# Mutating an antibody Fv against a bacterial sorting domain

The starting design was an antibody Fv modelled across the β-strands and adjoining loops of a bacterial secretion system C-terminal sorting domain-containing protein, possibly one domain of a larger chain. Every structure and binding outcome here was predicted, and none was measured.

Target sequence: MYQNYPNPFNPSTTLRYSIPKESVVKLKIYNLLGKEVASLVNNSQPAGVYKYSFDGSNLSSGIYFIYLQAGDFVQTRKMTLLK

Starting design: VH: DVQLQESGPSLVKPSQTLSLTCSVTGDSVSSGDWSWIRKFPGNRLEYMGYVYYDGSTHYNPSLKSRISITRDTSKNQYYLDLNSVTTEDTATYYCANLWKVYWGQGTLVTVSA VL: DIVLTQSPATLSVTPGNSVSLSCRASQSIDSMLHWYQQKSHESPRLLIKFATIRESGIPSRFSGSGSGTDFTLSINSVETEDFGMYFCQQLYQSPYTFGGGTKLEIK

This is the structural model for those sequences.
């Protein structure tokens, strides 16, 4: 998973990832307290490169993190909403 | 306030299944993501796995063939089942939310003949 | 797996002095690191989340710094209640591994 761009963001950013083989994918956003604030992907995806726009208009400024699961692979990254 | 409490047997025989319950108050099991962690003698901590709010799971690959984490949303509980235990599974078991902000008090499980 | 190496293994300090605890990751983990305190017969207590963010209710004498591979927990003016074990945990990539811990003890 790539660092989101732009970062910091206001109010929108692009999330990018690649998966090398067909996998069940979960793409989620959590706030600093560990509460899920968005679920962008929760389905099977073929091998490929993906990007999704995330809109933080209704969220407070602060730190969020991006959770990506593709099968057994899990990675997270930090992103910053700066309004 | 979110509180987690582990319960289950303190002694399990080798080759049996270790089964533990985590009772959650102050949050809903169906709206959060919930994990199990264990601490071995000698202070080594191991992440075991978690269950998502939708019932799907993710496990540490080292345990994948033996571990099951499930939930009961009507009781606001989630569970650990660890199959085919050996004395090396003796540890203090903790429930915690996925990002480890809230932890249970821990329960010692001894695996002994 | 991502290995976290904590140093020193044991740190002896006189109350009132300041200390720093190190956690080093085997690869970059960005800022995805938590610090915990664990006293005997208690559950771990989250101190610092995401390398630098003090958890609510944690005294201001605790602070975290670092990113990438090198992380530090600092305790200004250690108090007697601070003695115990300190663990780091990475949340960058599963399995979410822990460091081996640093024991903070009275000198």
């Amino acid at each position: 998973m790539y660092q989101n761009y732009p970062n910091p963001f206001n109010p929108s950013t692009t999330l990018r990832y690649s998966i090398p083989k067909e996998s069940v994918v979960k793409l989620k956003i959590y706030n600093l307290l560990g509460k899920e604030v968005a679920s962008l992907v929760n389905n099977s995806q073929p091998a490929g490169v993906y990007k999704y726009s995330f809109d933080g208009s209704n969220l407070s400024s602060g730190i969020y993190f991006i959770y990506l699961q593709a099968g057994d692979f899990v990675q997270t990254r930090k992103m910053t909403l700066l309004k | 306030d979110v509180q987690l409490q582990e319960s289950g047997p303190s002694l399990v025989k080798p080759s049996q299944t270790l089964s533990l319950t985590c009772s959650v108050t102050g949050d809903s099991v169906s709206s959060g993501d919930w994990s199990w962690i264990r601490k071995f003698p000698g202070n080594r901590l191991e992440y075991m796995g978690y269950v998502y709010y939708d019932g799907s799971t993710h496990y540490n690959p080292s345990l994948k063939s033996r571990i099951s984490i499930t939930r009961d949303t009507s009781k606001n509980q989630y569970y650990l089942d660890l199959n085919s235990v050996t004395t090396e599974d003796t540890a203090t078991y903790y429930c915690a939310n996925l990002w480890k902000v809230y932890w249970g008090q821990g329960t010692l499980v001894t695996v002994s003949a | 797996d991502i290995v976290l190496t904590q140093s020193p293994a044991t740190l002896s300090v006189t109350p009132g002095n300041s200390v720093s605890l190190s956690c080093r990751a085997s690869q970059s983990i960005d800022s995805m690191l938590h610090w915990y305190q664990q006293k005997s017969h208690e559950s771990p207590r989250l101190l610092i989340k995401f390398a630098t963010i003090r958890e609510s209710g944690i005294p201001s004498r605790f602070s975290g710094s670092g990113s990438g591979t090198d992380f530090t927990l600092s305790i200004n003016s250690v108090e007697t209640e601070d003695f115990g074990m300190y663990f780091c945990q990475q949340l960058y990539q599963s399995p979410y591994t822990f460091g081996g811990g640093t024991k903070l003890e009275i000198k």

Numbering is sequential along each chain. Binder residues carry the label VH or VL, and unlabelled residues belong to the target.

VH faced a largely polar patch, where VH Asp33 and VH Asp54 formed salt bridges with target Lys28 and Lys26, respectively. VH Trp99, VL Met32 and VL Phe50 gathered around target Phe65, while CDR-L2 covered Leu32. CDR-L3 ran alongside a target strand, pairing its backbone with those of Val74 and Thr76.

## VL Asp30→Tyr and VL Met32→Glu

Together, these mutations were predicted to impair binding severely. VL Asp30 had only grazed the target, whereas VL Met32 had rested against Phe65, Thr76 and Arg77. The variant could not be placed reliably, so the cost of burying a carboxylate beside Phe65 is only a possible explanation.

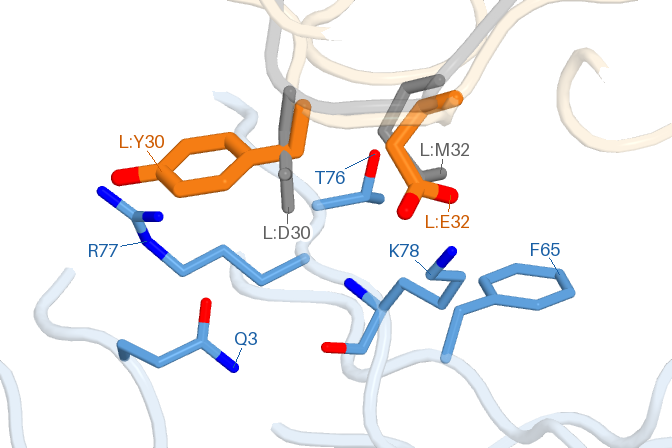
VL Met32→Glu and VL Asp30→Tyr, laid onto the earlier design's pose, with old side chains gray, new ones orange and target residues, including Phe65, Arg77 and Lys78, blue. Here and below, any dashes link polar atoms that lie close in one sampled model; only those that persist from model to model count as bonds in the text.

## VH Tyr52→Asp, VH Tyr53→Phe and VL Phe50→His

Predicted affinity was far lower than for the starting design, and no dependable pose emerged. VH Tyr52 had hydrogen-bonded to Tyr67 and Gln69, VH Tyr53 had touched Glu36, and VL Phe50 had covered Leu32 and Phe65. A polar histidine may have suited that hydrophobic patch poorly, but its effect was not isolated.

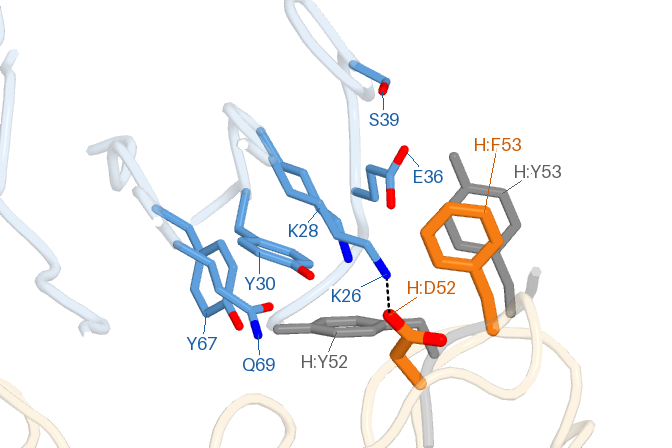
VH Tyr52→Asp and VH Tyr53→Phe, with target Lys26, Glu36, Tyr67 and Gln69.

## VH Ser56→Asn and VL Ser94→Arg

This pair was predicted to weaken binding greatly. VH Ser56 had hydrogen-bonded to Lys26, and VL Ser94 had lain against Val74, backbone to backbone. A long arginine might have disrupted that pairing, although the variant's placement was too uncertain to tell.

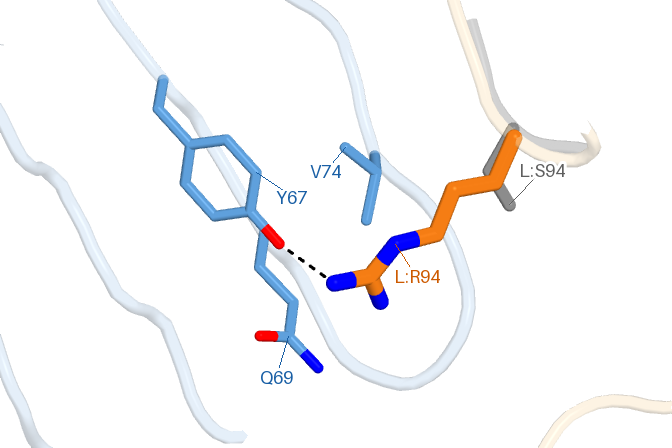
VL Ser94→Arg, with target Tyr67, Gln69 and Val74.

## VH Tyr52→Asn, VH Tyr53→Ser and VL Tyr92→His

These mutations were predicted to improve binding, and the variant became the best design so far. VH Asn52 still touched Lys26 and hydrogen-bonded to Gln69 but no longer reached Tyr67, while VH Ser53 largely withdrew from Glu36. VL His92 gave up the tyrosine's hydrogen bonds to Gln75 and Arg77, kept the strand pairing and added a bond to the Thr76 backbone.

Nearby, VL Asp30, VL Gln93 and VL Ser94 gained hydrogen bonds along the same strand. A closer fit there may have outweighed the lost aromatic packing, though no single mutation could be credited.

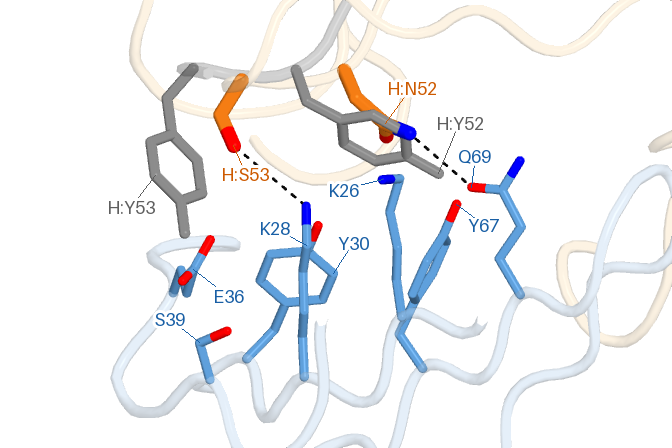
VH Tyr52→Asn and VH Tyr53→Ser, with target Lys26, Glu36, Tyr67 and Gln69.

## VH Asp54→Phe and VH Trp99→Tyr

Predicted affinity fell far below that of the best design so far. Phenylalanine could not replace the salt bridge from VH Asp54 to Lys26, and tyrosine offered less surface than VH Trp99 had laid against Tyr30, Phe65 and Thr76. Either loss could have mattered, and there was no trustworthy pose to examine.

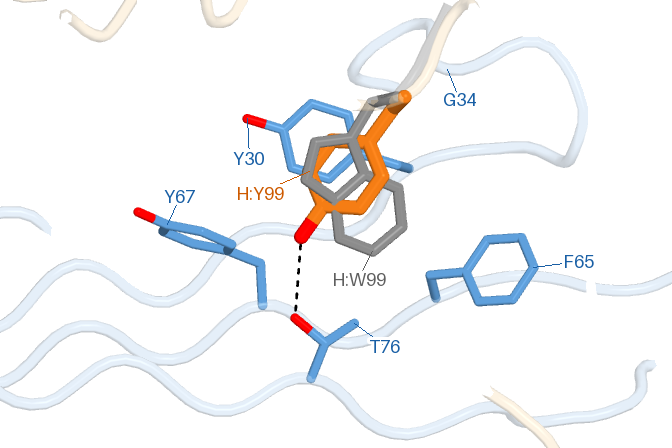
VH Trp99→Tyr, with target Tyr30, Phe65, Tyr67 and Thr76.

## VL Ser94→Val

This mutation left predicted affinity about the same and was not kept. Valine preserved the backbone pairing and packing with Val74 but lost serine's additional hydrogen bond, and some CDR-H2 contacts also lapsed. The hydroxyl therefore appeared dispensable.

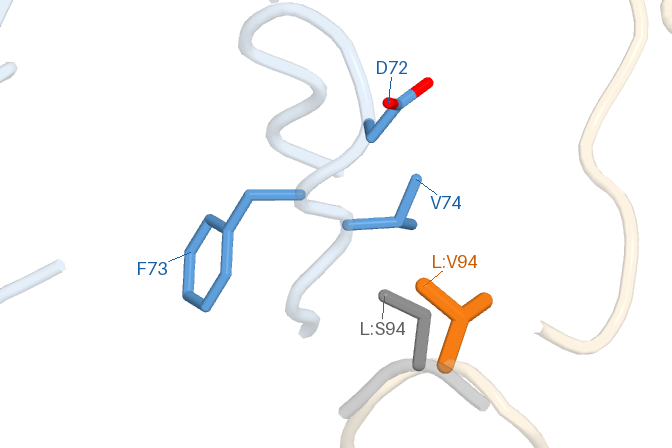
VL Ser94→Val, with target Asp72, Phe73 and Val74.

## VH Asn52→Ser, VH Lys100→Tyr and VL Ile53→Leu

Predicted binding was essentially unchanged, so the variant was set aside. VH Ser52 no longer reached Lys26 or Gln69, VH Tyr100 lost the lysine's contact with Gly34, and VL Leu53 touched Leu32 as isoleucine had. New interactions of VH Asp27 and VH Ser31 with target Lys35 may have offset the losses.

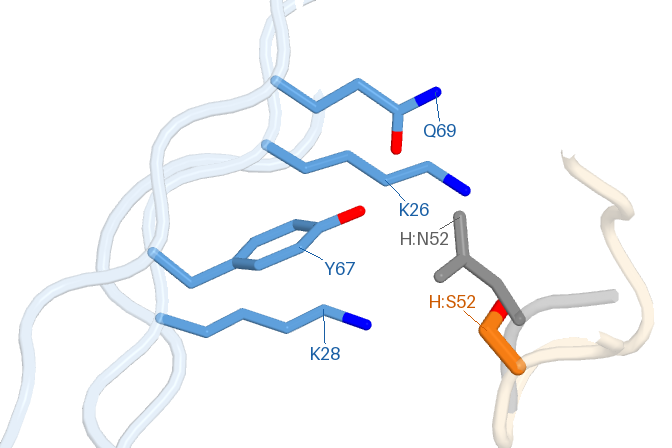
VH Asn52→Ser, with target Lys26, Lys28, Tyr67 and Gln69.

## VH Asp54→Arg, VL Lys49→Arg and VL Leu91→Met

This combination was predicted to impair binding sharply, and its position on the target was unresolved. VL Lys49 had leaned on Leu32, and the VL Leu91 backbone had hydrogen-bonded to Thr76. Both substitutions were fairly conservative. Suspicion thus fell on VH Arg54, which put a positive charge where aspartate had paired with Lys26.

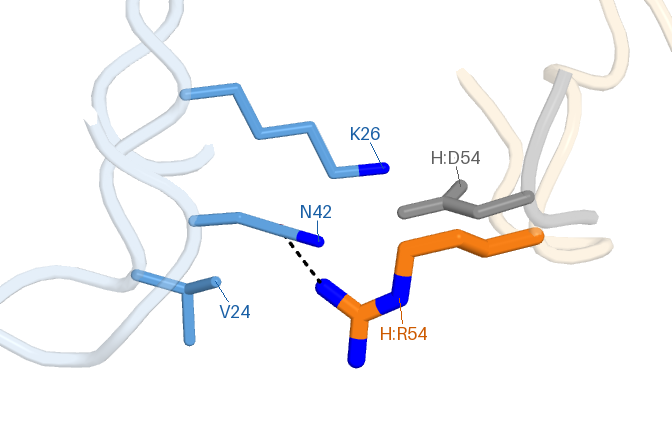
VH Asp54→Arg, with target Val24, Lys26 and Asn42.

## VL Ser31→Gly and VL Phe50→Ile

Predicted affinity was higher, and both mutations were carried forward. VL Ile50 retained the phenylalanine's contacts with Leu32 and Phe65 and also reached Ile63. VL Gly31 largely released Lys78, while neighbouring VL Asp30 gained a salt bridge with Arg77. The branched side chain may have fitted the hydrophobic patch better, or glycine may have let CDR-L1 settle. The gain came even though VH Asn52 drew away from Lys26 and Gln69.

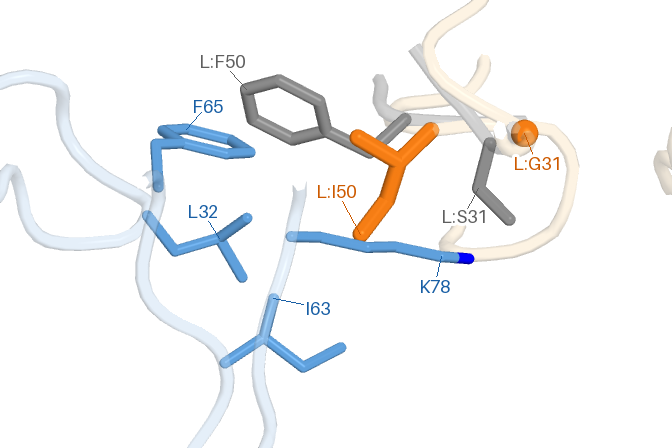
VL Phe50→Ile and VL Ser31→Gly, with target Leu32, Ile63, Phe65 and Lys78.

## VL Ser94→Val and VL Tyr96→Phe

This pair was predicted to improve binding and joined the best design so far. VL Val94 held Val74 much as serine had, and VL Phe96, like the tyrosine, only skimmed the target. The VL Leu91 backbone regained a hydrogen bond to Thr76, while VH Lys64 lost its salt bridge with Asp72.

Removing hydroxyls near hydrophobic Val74 may have made burial easier. Because valine alone had been neutral in an earlier background, the gain could have come from phenylalanine, the combination or the changed surroundings.

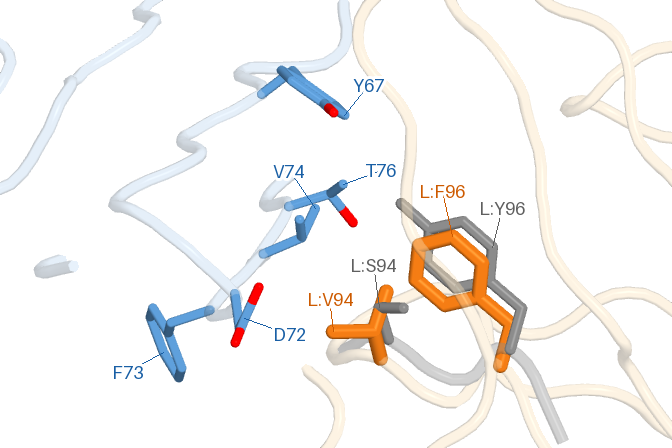
VL Ser94→Val and VL Tyr96→Phe, with target Tyr67, Val74 and Thr76.

## VL Ile53→Asn

This single mutation raised predicted affinity and was retained. VL Asn53 stayed against Leu32 but let go of Ile63. Around it, VL Lys49 recovered a hydrogen bond to the Leu32 backbone, and VL Ile50 reached Lys78. A polar residue at the rim of the hydrophobic patch may have let its neighbours fit better, whereas the variant with leucine here had brought no net gain.

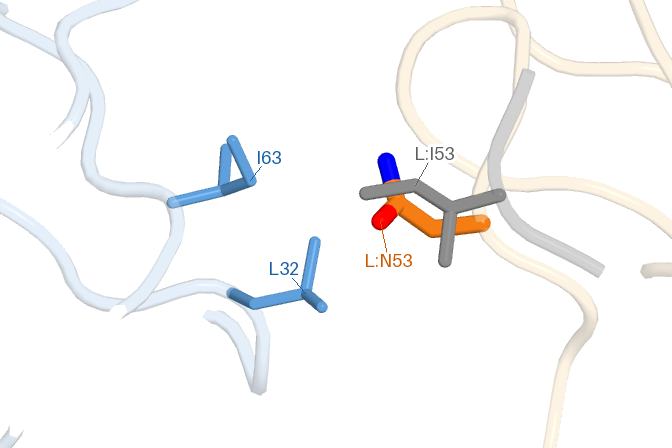
VL Ile53→Asn, with target Leu32 and Ile63.

## VL Leu91→Ile and VL Val94→Ser

Predicted affinity was lower with this pair. Both positions kept their backbone hydrogen bonds, and VL Ser94 added bonds to the backbones of Asp72 and Val74. However, VL His92 lost its hydrogen bond to Gln75, as did VL Asp30 to Lys78. The β-branched isoleucine may have shifted the loop, but the contacts did not settle the cause.

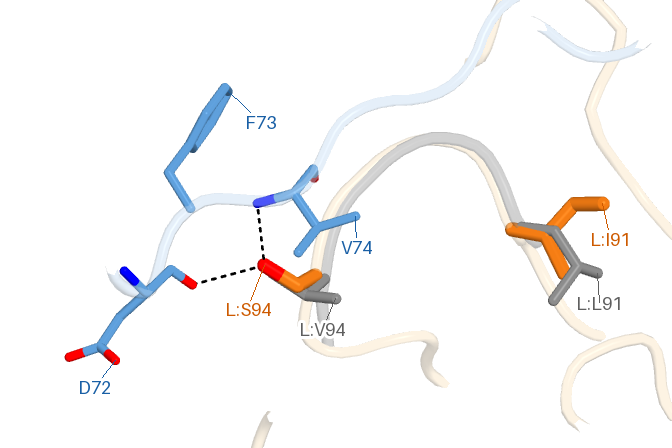
VL Val94→Ser and VL Leu91→Ile, with target Asp72, Phe73 and Val74.

## VL Gln93→Asp

On its own, this mutation was predicted to impair binding. VL Gln93 had lain against Phe73 and hydrogen-bonded to Gln75. Aspartate scarcely reached either, and VL His92 also lost its bond to Gln75. The position appeared to favor the longer, neutral amide.

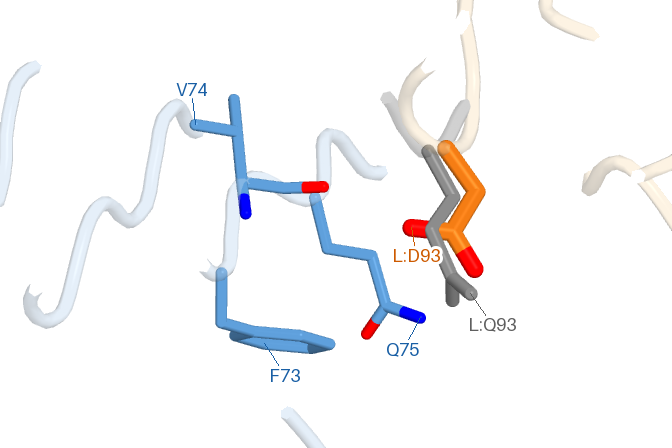
VL Gln93→Asp, with target Phe73, Val74 and Gln75.

## VH Asp54→Arg and VL Ile50→Phe

The variant had much lower predicted affinity. VH Arg54 lost the Lys26 salt bridge and found no stable partner. VL Phe50 still covered Leu32, Ile63 and Phe65, losing only Lys78. Since earlier designs had accommodated that phenylalanine, charge reversal was the likelier main cause.

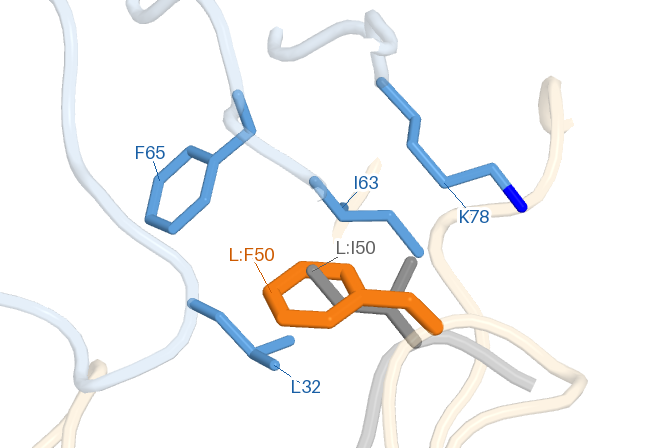
VL Ile50→Phe, with target Leu32, Ile63, Phe65 and Lys78.

## VH Tyr50→Trp, VH Ser56→Asp and VL Ile50→Thr

These mutations were predicted to impair binding greatly. VH Trp50 exchanged a hydrogen bond to Tyr67 for packing against Tyr67 and Val74, and VH Asp56 turned a hydrogen bond with Lys26 into a salt bridge. VL Thr50 lost Leu32 and Ile63, and VL Asn53 also left Leu32. Uncovering that hydrophobic patch may have cost more than the new contacts supplied.

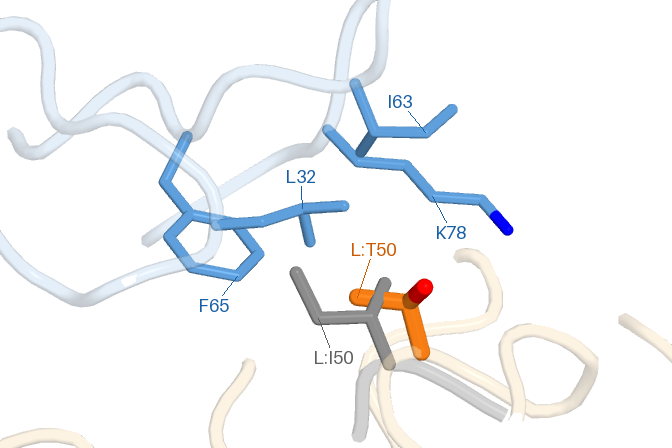
VL Ile50→Thr, with target Leu32, Ile63, Phe65 and Lys78.

## VH Asp33→Glu, VH Asn52→Asp and VL Phe96→Gln

Predicted affinity dropped steeply. VH Glu33 kept the hydrogen bond to Tyr30 and bridged to Lys28, while VH Asp52 bridged to Lys26, which asparagine had only brushed. VL Gln96 lost a marginal contact with Val74, and VH His58 and VL Lys49 lost bonds to the target backbone. These contacts did not readily explain so large a drop, though stripping water from clustered carboxylates may have contributed.

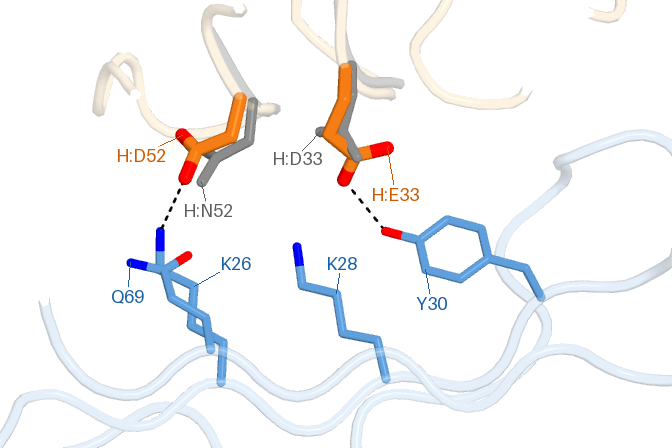
VH Asp33→Glu and VH Asn52→Asp, with target Lys26, Lys28, Tyr30 and Gln69.

## VH Asp54→Thr

This mutation lowered predicted affinity. Threonine lost the salt bridge and only grazed Lys26 and Lys28. As the sole change, it gave the clearest evidence for a negative charge at this position, in agreement with the phenylalanine and arginine variants.

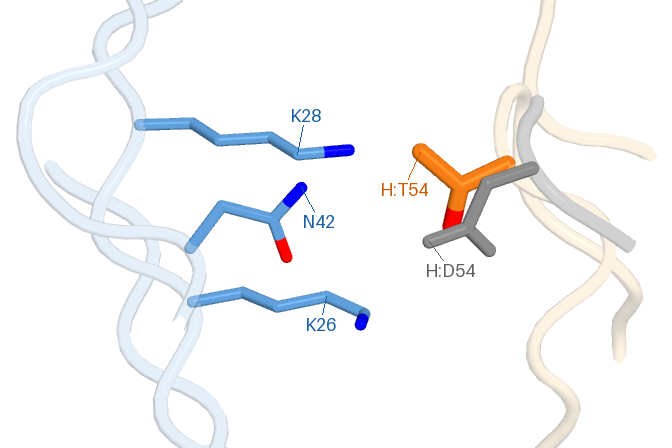
VH Asp54→Thr, with target Lys26, Lys28 and Asn42.

## The mutations carried forward

The best design overall was the one completed by VL Ile53→Asn. It also carried VH Tyr52→Asn, VH Tyr53→Ser, VL Ser31→Gly, VL Phe50→Ile, VL Tyr92→His, VL Ser94→Val and VL Tyr96→Phe. Its predicted affinity was far higher than the starting design's, and its interface was modelled with confidence.

Final design: VH: DVQLQESGPSLVKPSQTLSLTCSVTGDSVSSGDWSWIRKFPGNRLEYMGYVNSDGSTHYNPSLKSRISITRDTSKNQYYLDLNSVTTEDTATYYCANLWKVYWGQGTLVTVSA VL: DIVLTQSPATLSVTPGNSVSLSCRASQSIDGMLHWYQQKSHESPRLLIKIATNRESGIPSRFSGSGSGTDFTLSINSVETEDFGMYFCQQLHQVPFTFGGGTKLEIK

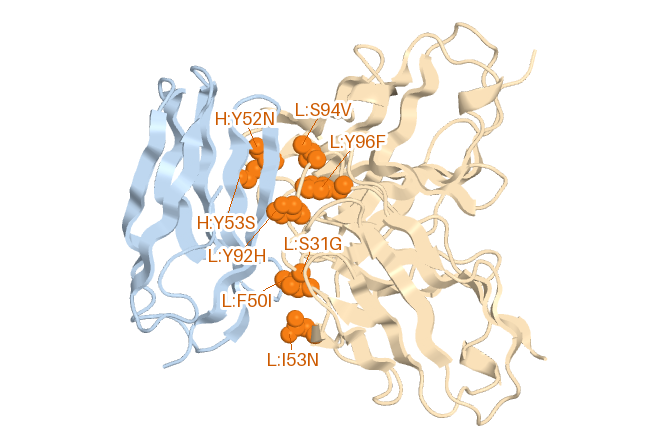
The final complex, with the target pale blue, the binder pale orange and side chains that differ from the start as orange spheres.

## What this target wants from a binder

Along the target strand from Phe73 to Lys78, the predictions favored backbone pairing through VL His92 and VL Val94, with a long, neutral amide at VL position 93. Over Leu32, Ile63 and Phe65, they favored designs with a branched hydrophobe at VL position 50 and a polar asparagine at VL position 53. Opposite Lys26, they favored the carboxylate of VH Asp54, while VH positions 52 and 53 did not need aromatic rings. VH Trp99 and VL Met32 supplied the central packing, although each was replaced only alongside another mutation.

The predictions argued against removing or reversing the charge at VH position 54, and against aspartate at VL position 93. Less directly, they disfavored polar or charged replacements beside Phe65 and arginine at VL position 94. Extra salt bridges were no guarantee of improvement, since the variants that added acids near Lys26 had much lower predicted affinity.